Mutating a minibinder against a bacterial SCP orthologue domain

The target is a bacterial SCP orthologue domain-containing protein from Alloscardovia macacae.

Target sequence: MPVIKAEDILEGETALRQWAGLARAAAEQAHTSSERLTIAPRLGRRQMAMAVRYALYMLQLRAPGPGVEVRVAPFAAVKVLDGPKSDPHNLTPPDVIELEPAVWLRLACGITRWDEEREAGHISAMGERDNLSRFLPLPVD

Starting binder: MNVIELLKKILKILEEIGDPDAYEYYKYLLEEVEYAYKHGDPEKEKGAFEEELERVEKNFDKYIKEQQ

In silico complex, binder last:
């Protein structure tokens, strides 16, 4: 199942660019890393969902595979990275990464780095090998 | 209540709210859990189903608070 439907890709790209523009404007006013870690511009509900889905779609293109599930509730989940597929004897894939929508979008747009969000307690991950930093930021203009 | 029953309740609530984007997310989770229940060993996987229940409850409670 694709994380974003083909007919929604343009909407997703547009929503992500809008979010990025607002977040970058807020980042220009931020004076500390703590301030950057709280940047969370609000779009409409649909726009937030589409921005999250499109960003996860971009991640999946860069890091295909079934090994880790990235969940951004309540909008989307995607499997990424090489690894074993879900086993019928296990409910979830071996590794799950949970991110709040604004956390995911900050990382995707380069507002913050993976290490900053992790140190702030914003990333729920099973281990240090569940690290997406080499794929971030995404090419968002 | 098990995670399958919770997810079905969540989907009914999301239909009433009218949030198709959240509905798609929780429908995906239900499909994954139902697959694991049917083809796995629920007794052996009891801890994993309980962990998933806790994750789903936490995230949906947060969603509901944000709607109010």

All structures and effects here are computed predictions, and none is confirmed by experiment.

Round 1. The starting binder is the parent until a variant outranks it. What follows from mutating its tyrosine 26 to phenylalanine, glutamate 45 to methionine, arginine 55 to aspartate and lysine 62 to methionine?

Result: The variant ranks far lower. It has no reliable placement on the target. Methionine cannot keep Lys62's salt bridge to target Glu100, but no mutation can be singled out.

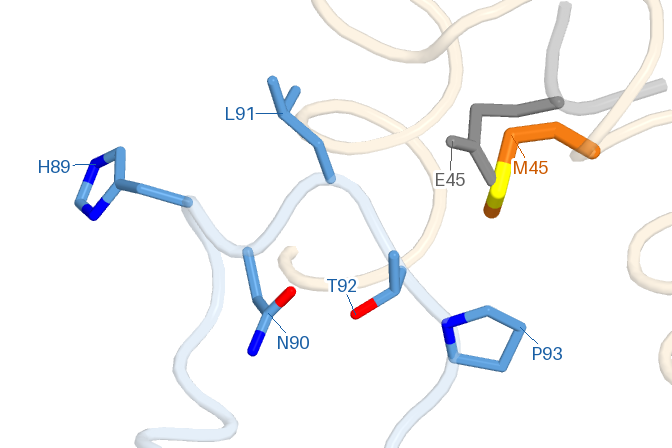
Glutamate 45 to methionine near target Asn90 and Leu91, with the old side chain gray, the new orange and target residues blue. Each close-up shows one of several predicted models, with close polar atoms joined by dashes; the description keeps to bonds found in a majority of the models.

Round 2. What does lysine 44 to arginine do in the binder's third helix?

Result: It is predicted to be beneficial and joins the parent. Neither side chain steadily touches the target, so contacts leave the gain unexplained.

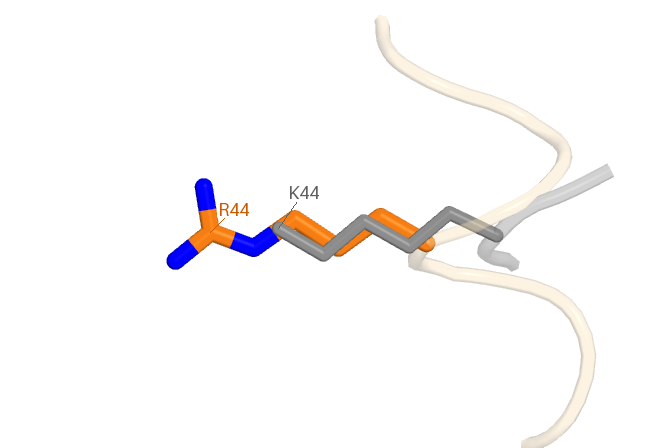
Lysine 44 to arginine, with no target residue near enough to draw.

Round 3. How does tyrosine 26 to tryptophan fare in the second helix?

Result: The design ranks worse. Tryptophan rests against target Pro74, which tyrosine only grazes, so extra contact need not help.

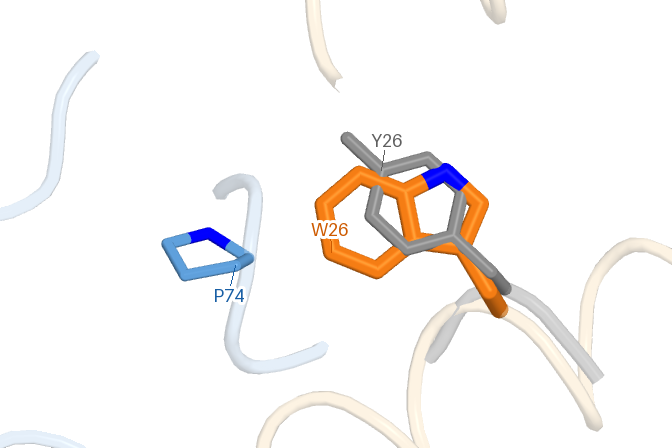
Tyrosine 26 to tryptophan beside target Pro74.

Round 4. What about tyrosine 25 to histidine, glutamate 32 to leucine, alanine 36 to glycine and glutamate 52 to leucine?

Result: A much weaker binder is expected. Its position is uncertain. The parent's Tyr25 covers target Ala73 through Ala76, while Glu32 and Glu52 pair with target Lys79 and Arg71. A smaller ring and uncharged leucines plausibly undermine that grip.

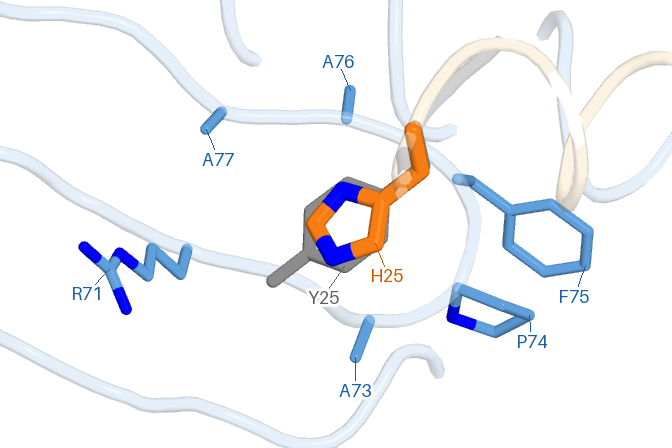
Tyrosine 25 to histidine, overlaid on the parent's pose, near target Ala73 through Ala76.

Round 5. What comes of glutamate 45 to alanine with tyrosine 63 to glutamate?

Result: The pair is predicted to be strongly deleterious. Position 45 still skims target Leu91 and position 63 still meets target Pro74, but the binder shifts, and its Ala36 and Phe49 leave that leucine.

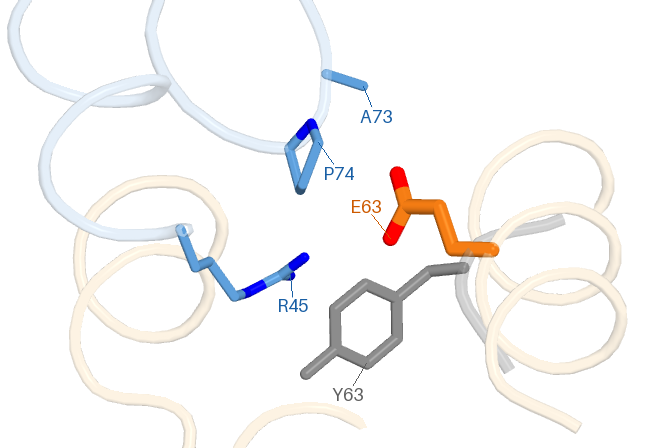
Tyrosine 63 to glutamate near target Arg45 and Pro74.

Round 6. How do alanine 36 to tyrosine, histidine 39 to tyrosine, asparagine 59 to lysine and tyrosine 63 to tryptophan fare?

Result: They rank far worse. No dependable pose emerges. Replacing Asn59, which hydrogen bonds to target Glu98, is one possible cause among several.

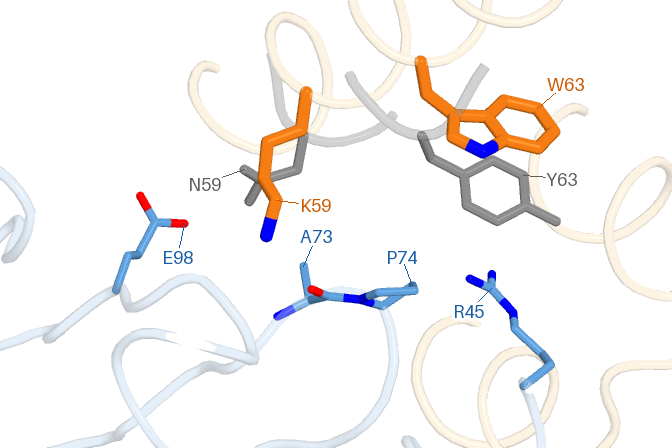
Asparagine 59 to lysine and tyrosine 63 to tryptophan, overlaid on the parent's pose, near target Pro74 and Glu98.

Round 7. What about aspartate 19 to glutamate, leucine 29 to phenylalanine, glutamate 32 to proline and asparagine 59 to aspartate?

Result: The variant ranks much lower. Glu19 keeps the salt bridge to target Arg45 and Phe29 leans on target Arg71, but the bonds to target Lys79 and Glu98 disappear. Proline may also disturb the second helix.

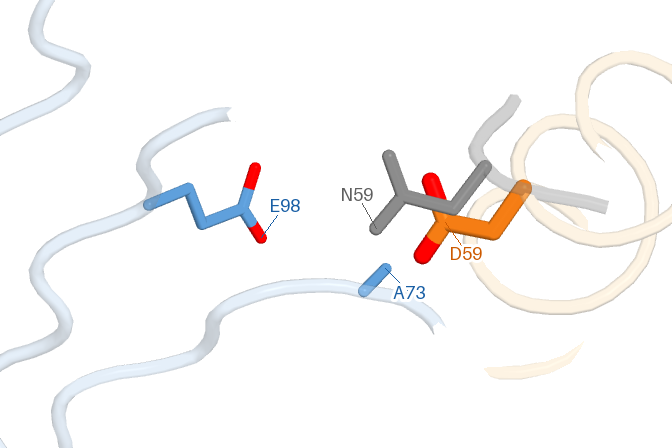
Asparagine 59 to aspartate near target Ala73 and Glu98.

Round 8. What does aspartate 19 to asparagine do in the loop before the second helix?

Result: This mutation is predicted to be highly deleterious. The binder cannot be placed reliably. A neutral amide cannot form the salt bridge to target Arg45, on which this particular parent may depend.

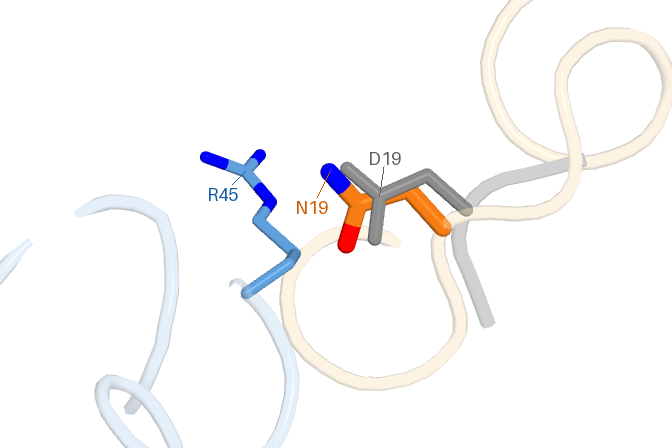
Aspartate 19 to asparagine, overlaid on the parent's pose, beside target Arg45.

Round 9. And asparagine 59 to leucine, in the third helix?

Result: The design is expected to be a far weaker binder. Its docking becomes uncertain. Leucine is similar in size but cannot hydrogen bond to target Glu98, suggesting that the amide matters.

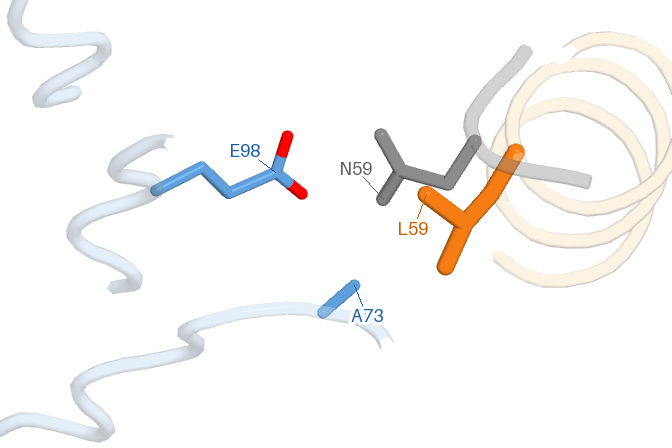
Asparagine 59 to leucine near target Ala73 and Glu98.

Round 10. What follows from histidine 39 to glutamate with arginine 55 to valine?

Result: The pair ranks far lower. No trustworthy pose results. His39 only brushes the target, whereas Arg55 lies along target Val96 and Glu98. Its reach may outweigh any repulsion from nearby target Arg71.

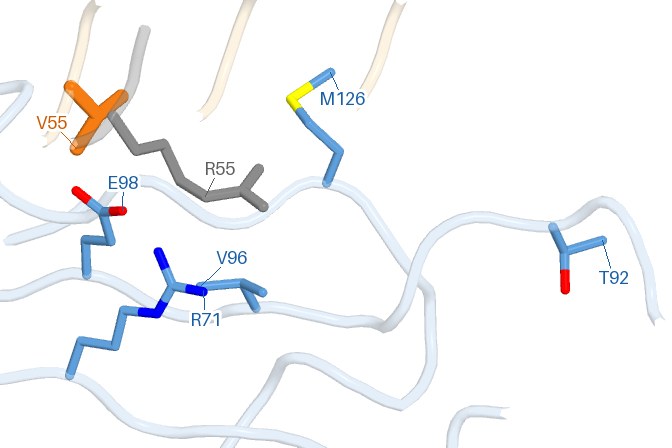
Arginine 55 to valine near target Arg71, Val96 and Glu98.

Round 11. How about tyrosine 25 to phenylalanine with arginine 55 to leucine?

Result: These rank much worse. Phe25 keeps tyrosine's contacts and adds target Arg71. Leu55 also meets that arginine but abandons target Val96 and Glu98, and binder Tyr28 loses its hydrogen bond to target Glu69. Either mutation could be responsible.

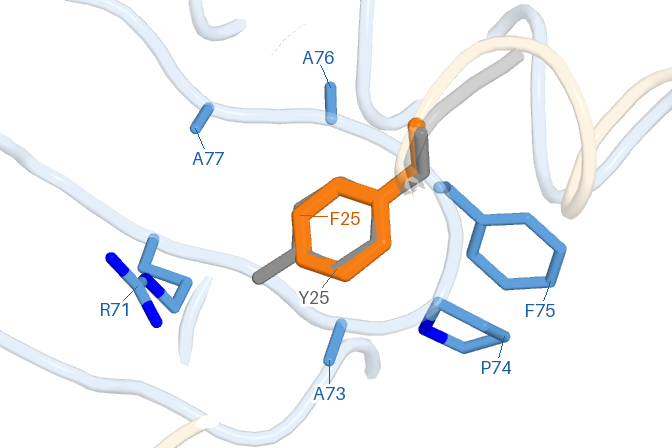
Tyrosine 25 to phenylalanine near target Arg71 and Ala73 through Ala77.

Round 12. What comes of leucine 29 to arginine, valine 33 to tyrosine, glutamate 52 to serine and tyrosine 63 to tryptophan?

Result: A much weaker binder is predicted. Trp63 stays on target Pro74, but the pose moves and position 33 leaves target Leu91. Target Arg71 loses its partner Glu52 and faces the positive Arg29, probably an unfavorable exchange.

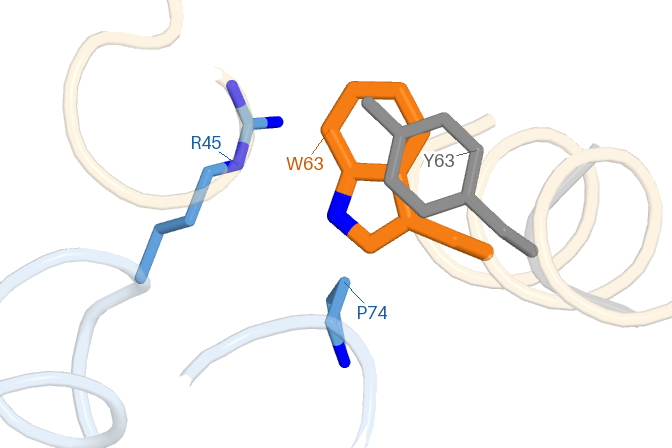
Tyrosine 63 to tryptophan near target Arg45 and Pro74.

Round 13. What about leucine 29 to arginine, alanine 36 to tyrosine, glutamate 45 to histidine and alanine 48 to tyrosine?

Result: The variant ranks higher and becomes the parent. Arg29 forms a salt bridge with target Glu69, though it remains near target Arg71. Tyr36 extends alanine's contact with target Leu91 to Thr92 and Pro93. His45 and Tyr48 also reach that proline, and His45 hydrogen bonds to the backbone of target Leu91. Fuller coverage of this loop plausibly helps, but no mutation is isolated.

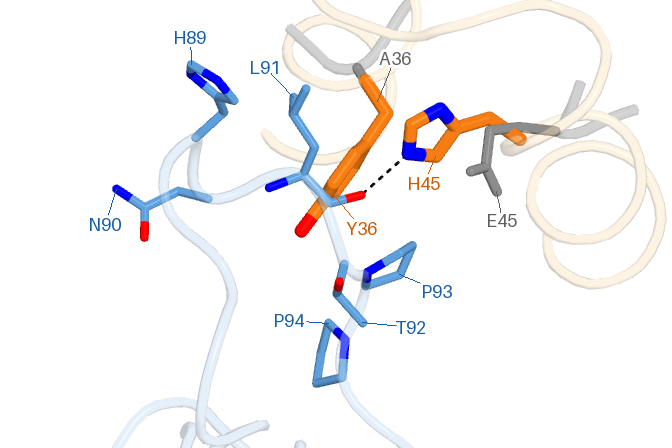
Alanine 36 to tyrosine and glutamate 45 to histidine along target His89 through Pro94.

Round 14. How do glutamate 24 to histidine, glutamate 32 to tryptophan, tyrosine 36 to isoleucine and glutamate 52 to aspartate fare?

Result: They are predicted to be deleterious. Asp52 still pairs with target Arg71, and Trp32 trades a salt bridge for packing around target Lys79. However, Ile36 retains only target Pro93, and binder Asp21 loses its bridge to target Arg46, perhaps outweighing the new packing.

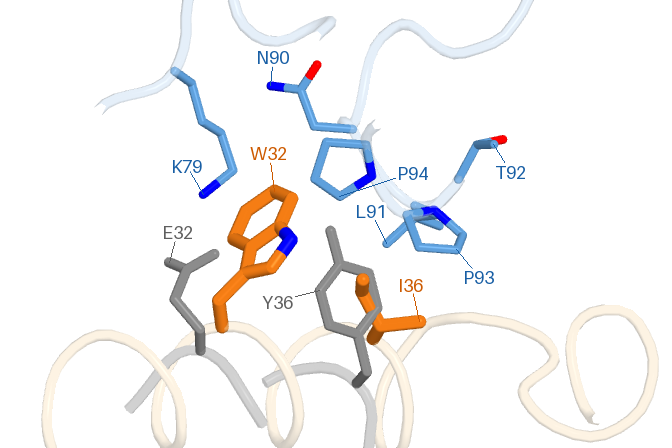
Tyrosine 36 to isoleucine and glutamate 32 to tryptophan near target Lys79, Leu91 and Pro93.

Round 15. What happens with aspartate 19 to asparagine and lysine 62 to asparagine?

Result: This pair ranks better and is carried forward. Asn19 gives up the bridge to target Arg45, and Asn62 hydrogen bonds to target Glu100 in place of a bridge. Binder Ala22 and Tyr26 settle against target Pro74, though Glu32 parts from target Lys79. The contrast with round 8 suggests that the effect of Asn19 depends on the surrounding sequence.

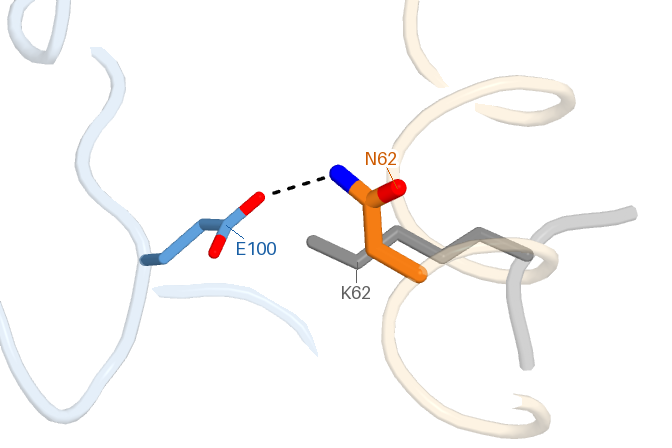
Lysine 62 to asparagine beside target Glu100.

Round 16. What about tyrosine 36 to leucine, tyrosine 63 to arginine, glutamate 66 to alanine and glutamine 67 to glutamate?

Result: The design ranks far lower. Leu36 keeps the loop contacts, while Arg63 bonds to the backbone of target Ala73 but leaves target Phe75. Positions 66 and 67 lose hydrogen bonds to target Arg42 and Arg45, and binder Asp21 releases target Arg46, which together may loosen this end.

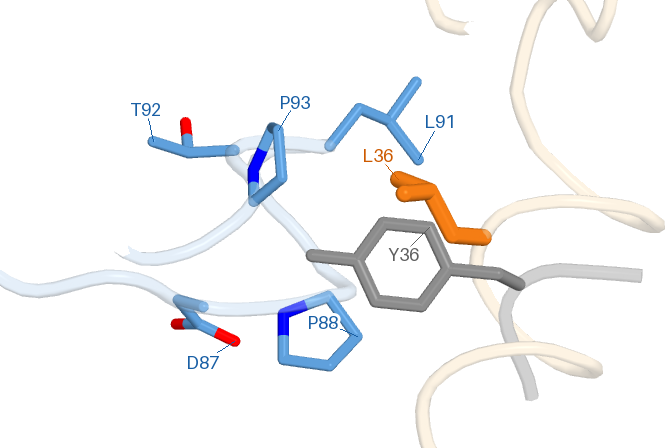
Tyrosine 36 to leucine near target Leu91 and Pro93.

Round 17. What follows from alanine 22 to tryptophan, tyrosine 36 to glutamate, histidine 45 to leucine and tyrosine 63 to valine?

Result: A far weaker binder is expected. Its placement is unresolved. Tryptophan may crowd target Pro74, and the other mutations remove rings that contact target Leu91 or Phe75.

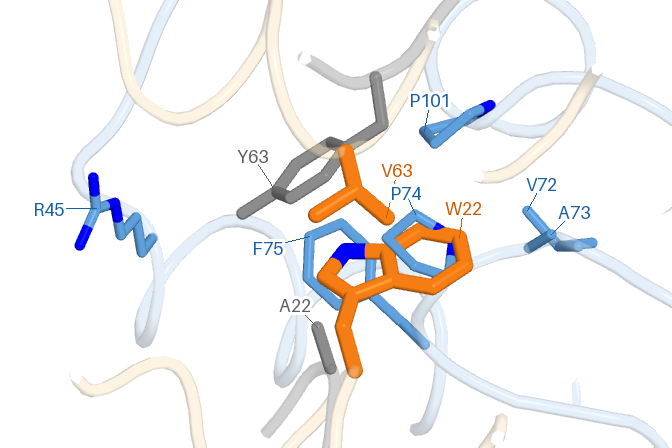
Alanine 22 to tryptophan and tyrosine 63 to valine, overlaid on the parent's pose, near target Pro74 and Phe75.

The best design comes from round 15 and retains the mutations of rounds 2 and 13. It ranks far higher than the start, with a confidently predicted interface.

Final binder: MNVIELLKKILKILEEIGNPDAYEYYKYRLEEVEYYYKHGDPERHKGYFEEELERVEKNFDNYIKEQQ

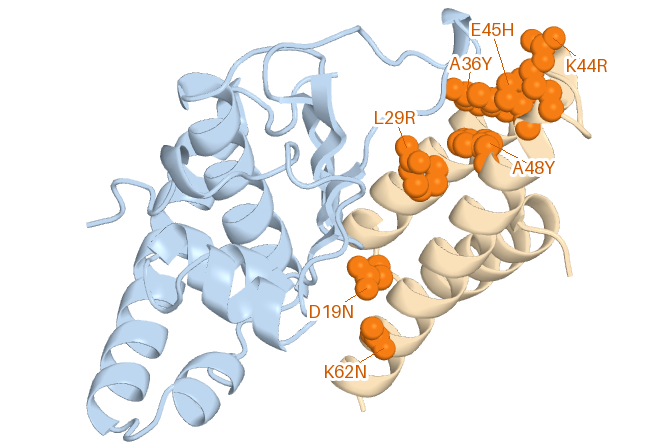
The final complex, with the target pale blue, the binder pale orange and mutated side chains as orange spheres.

The predictions favor ring side chains over two target patches: binder Tyr25, Tyr26 and Tyr63 around Pro74, and binder Tyr35, Tyr36, His45 and Tyr48 along the Leu91 to Pro93 loop. They also favor complementary charges, with binder Asp21 facing target Arg46 and Arg53, binder Glu52 facing target Arg71, and binder Arg29 facing target Glu69. Target Glu98 is best met by binder Arg55 and Asn59, and target Glu100 accepts binder Asn62.

On their own, leucine at binder position 59 and tryptophan at 26 are disfavored. Replacing binder Tyr25, Arg55 or Tyr63, or neutralizing Glu52, also looks risky, although that evidence comes only from combined mutations.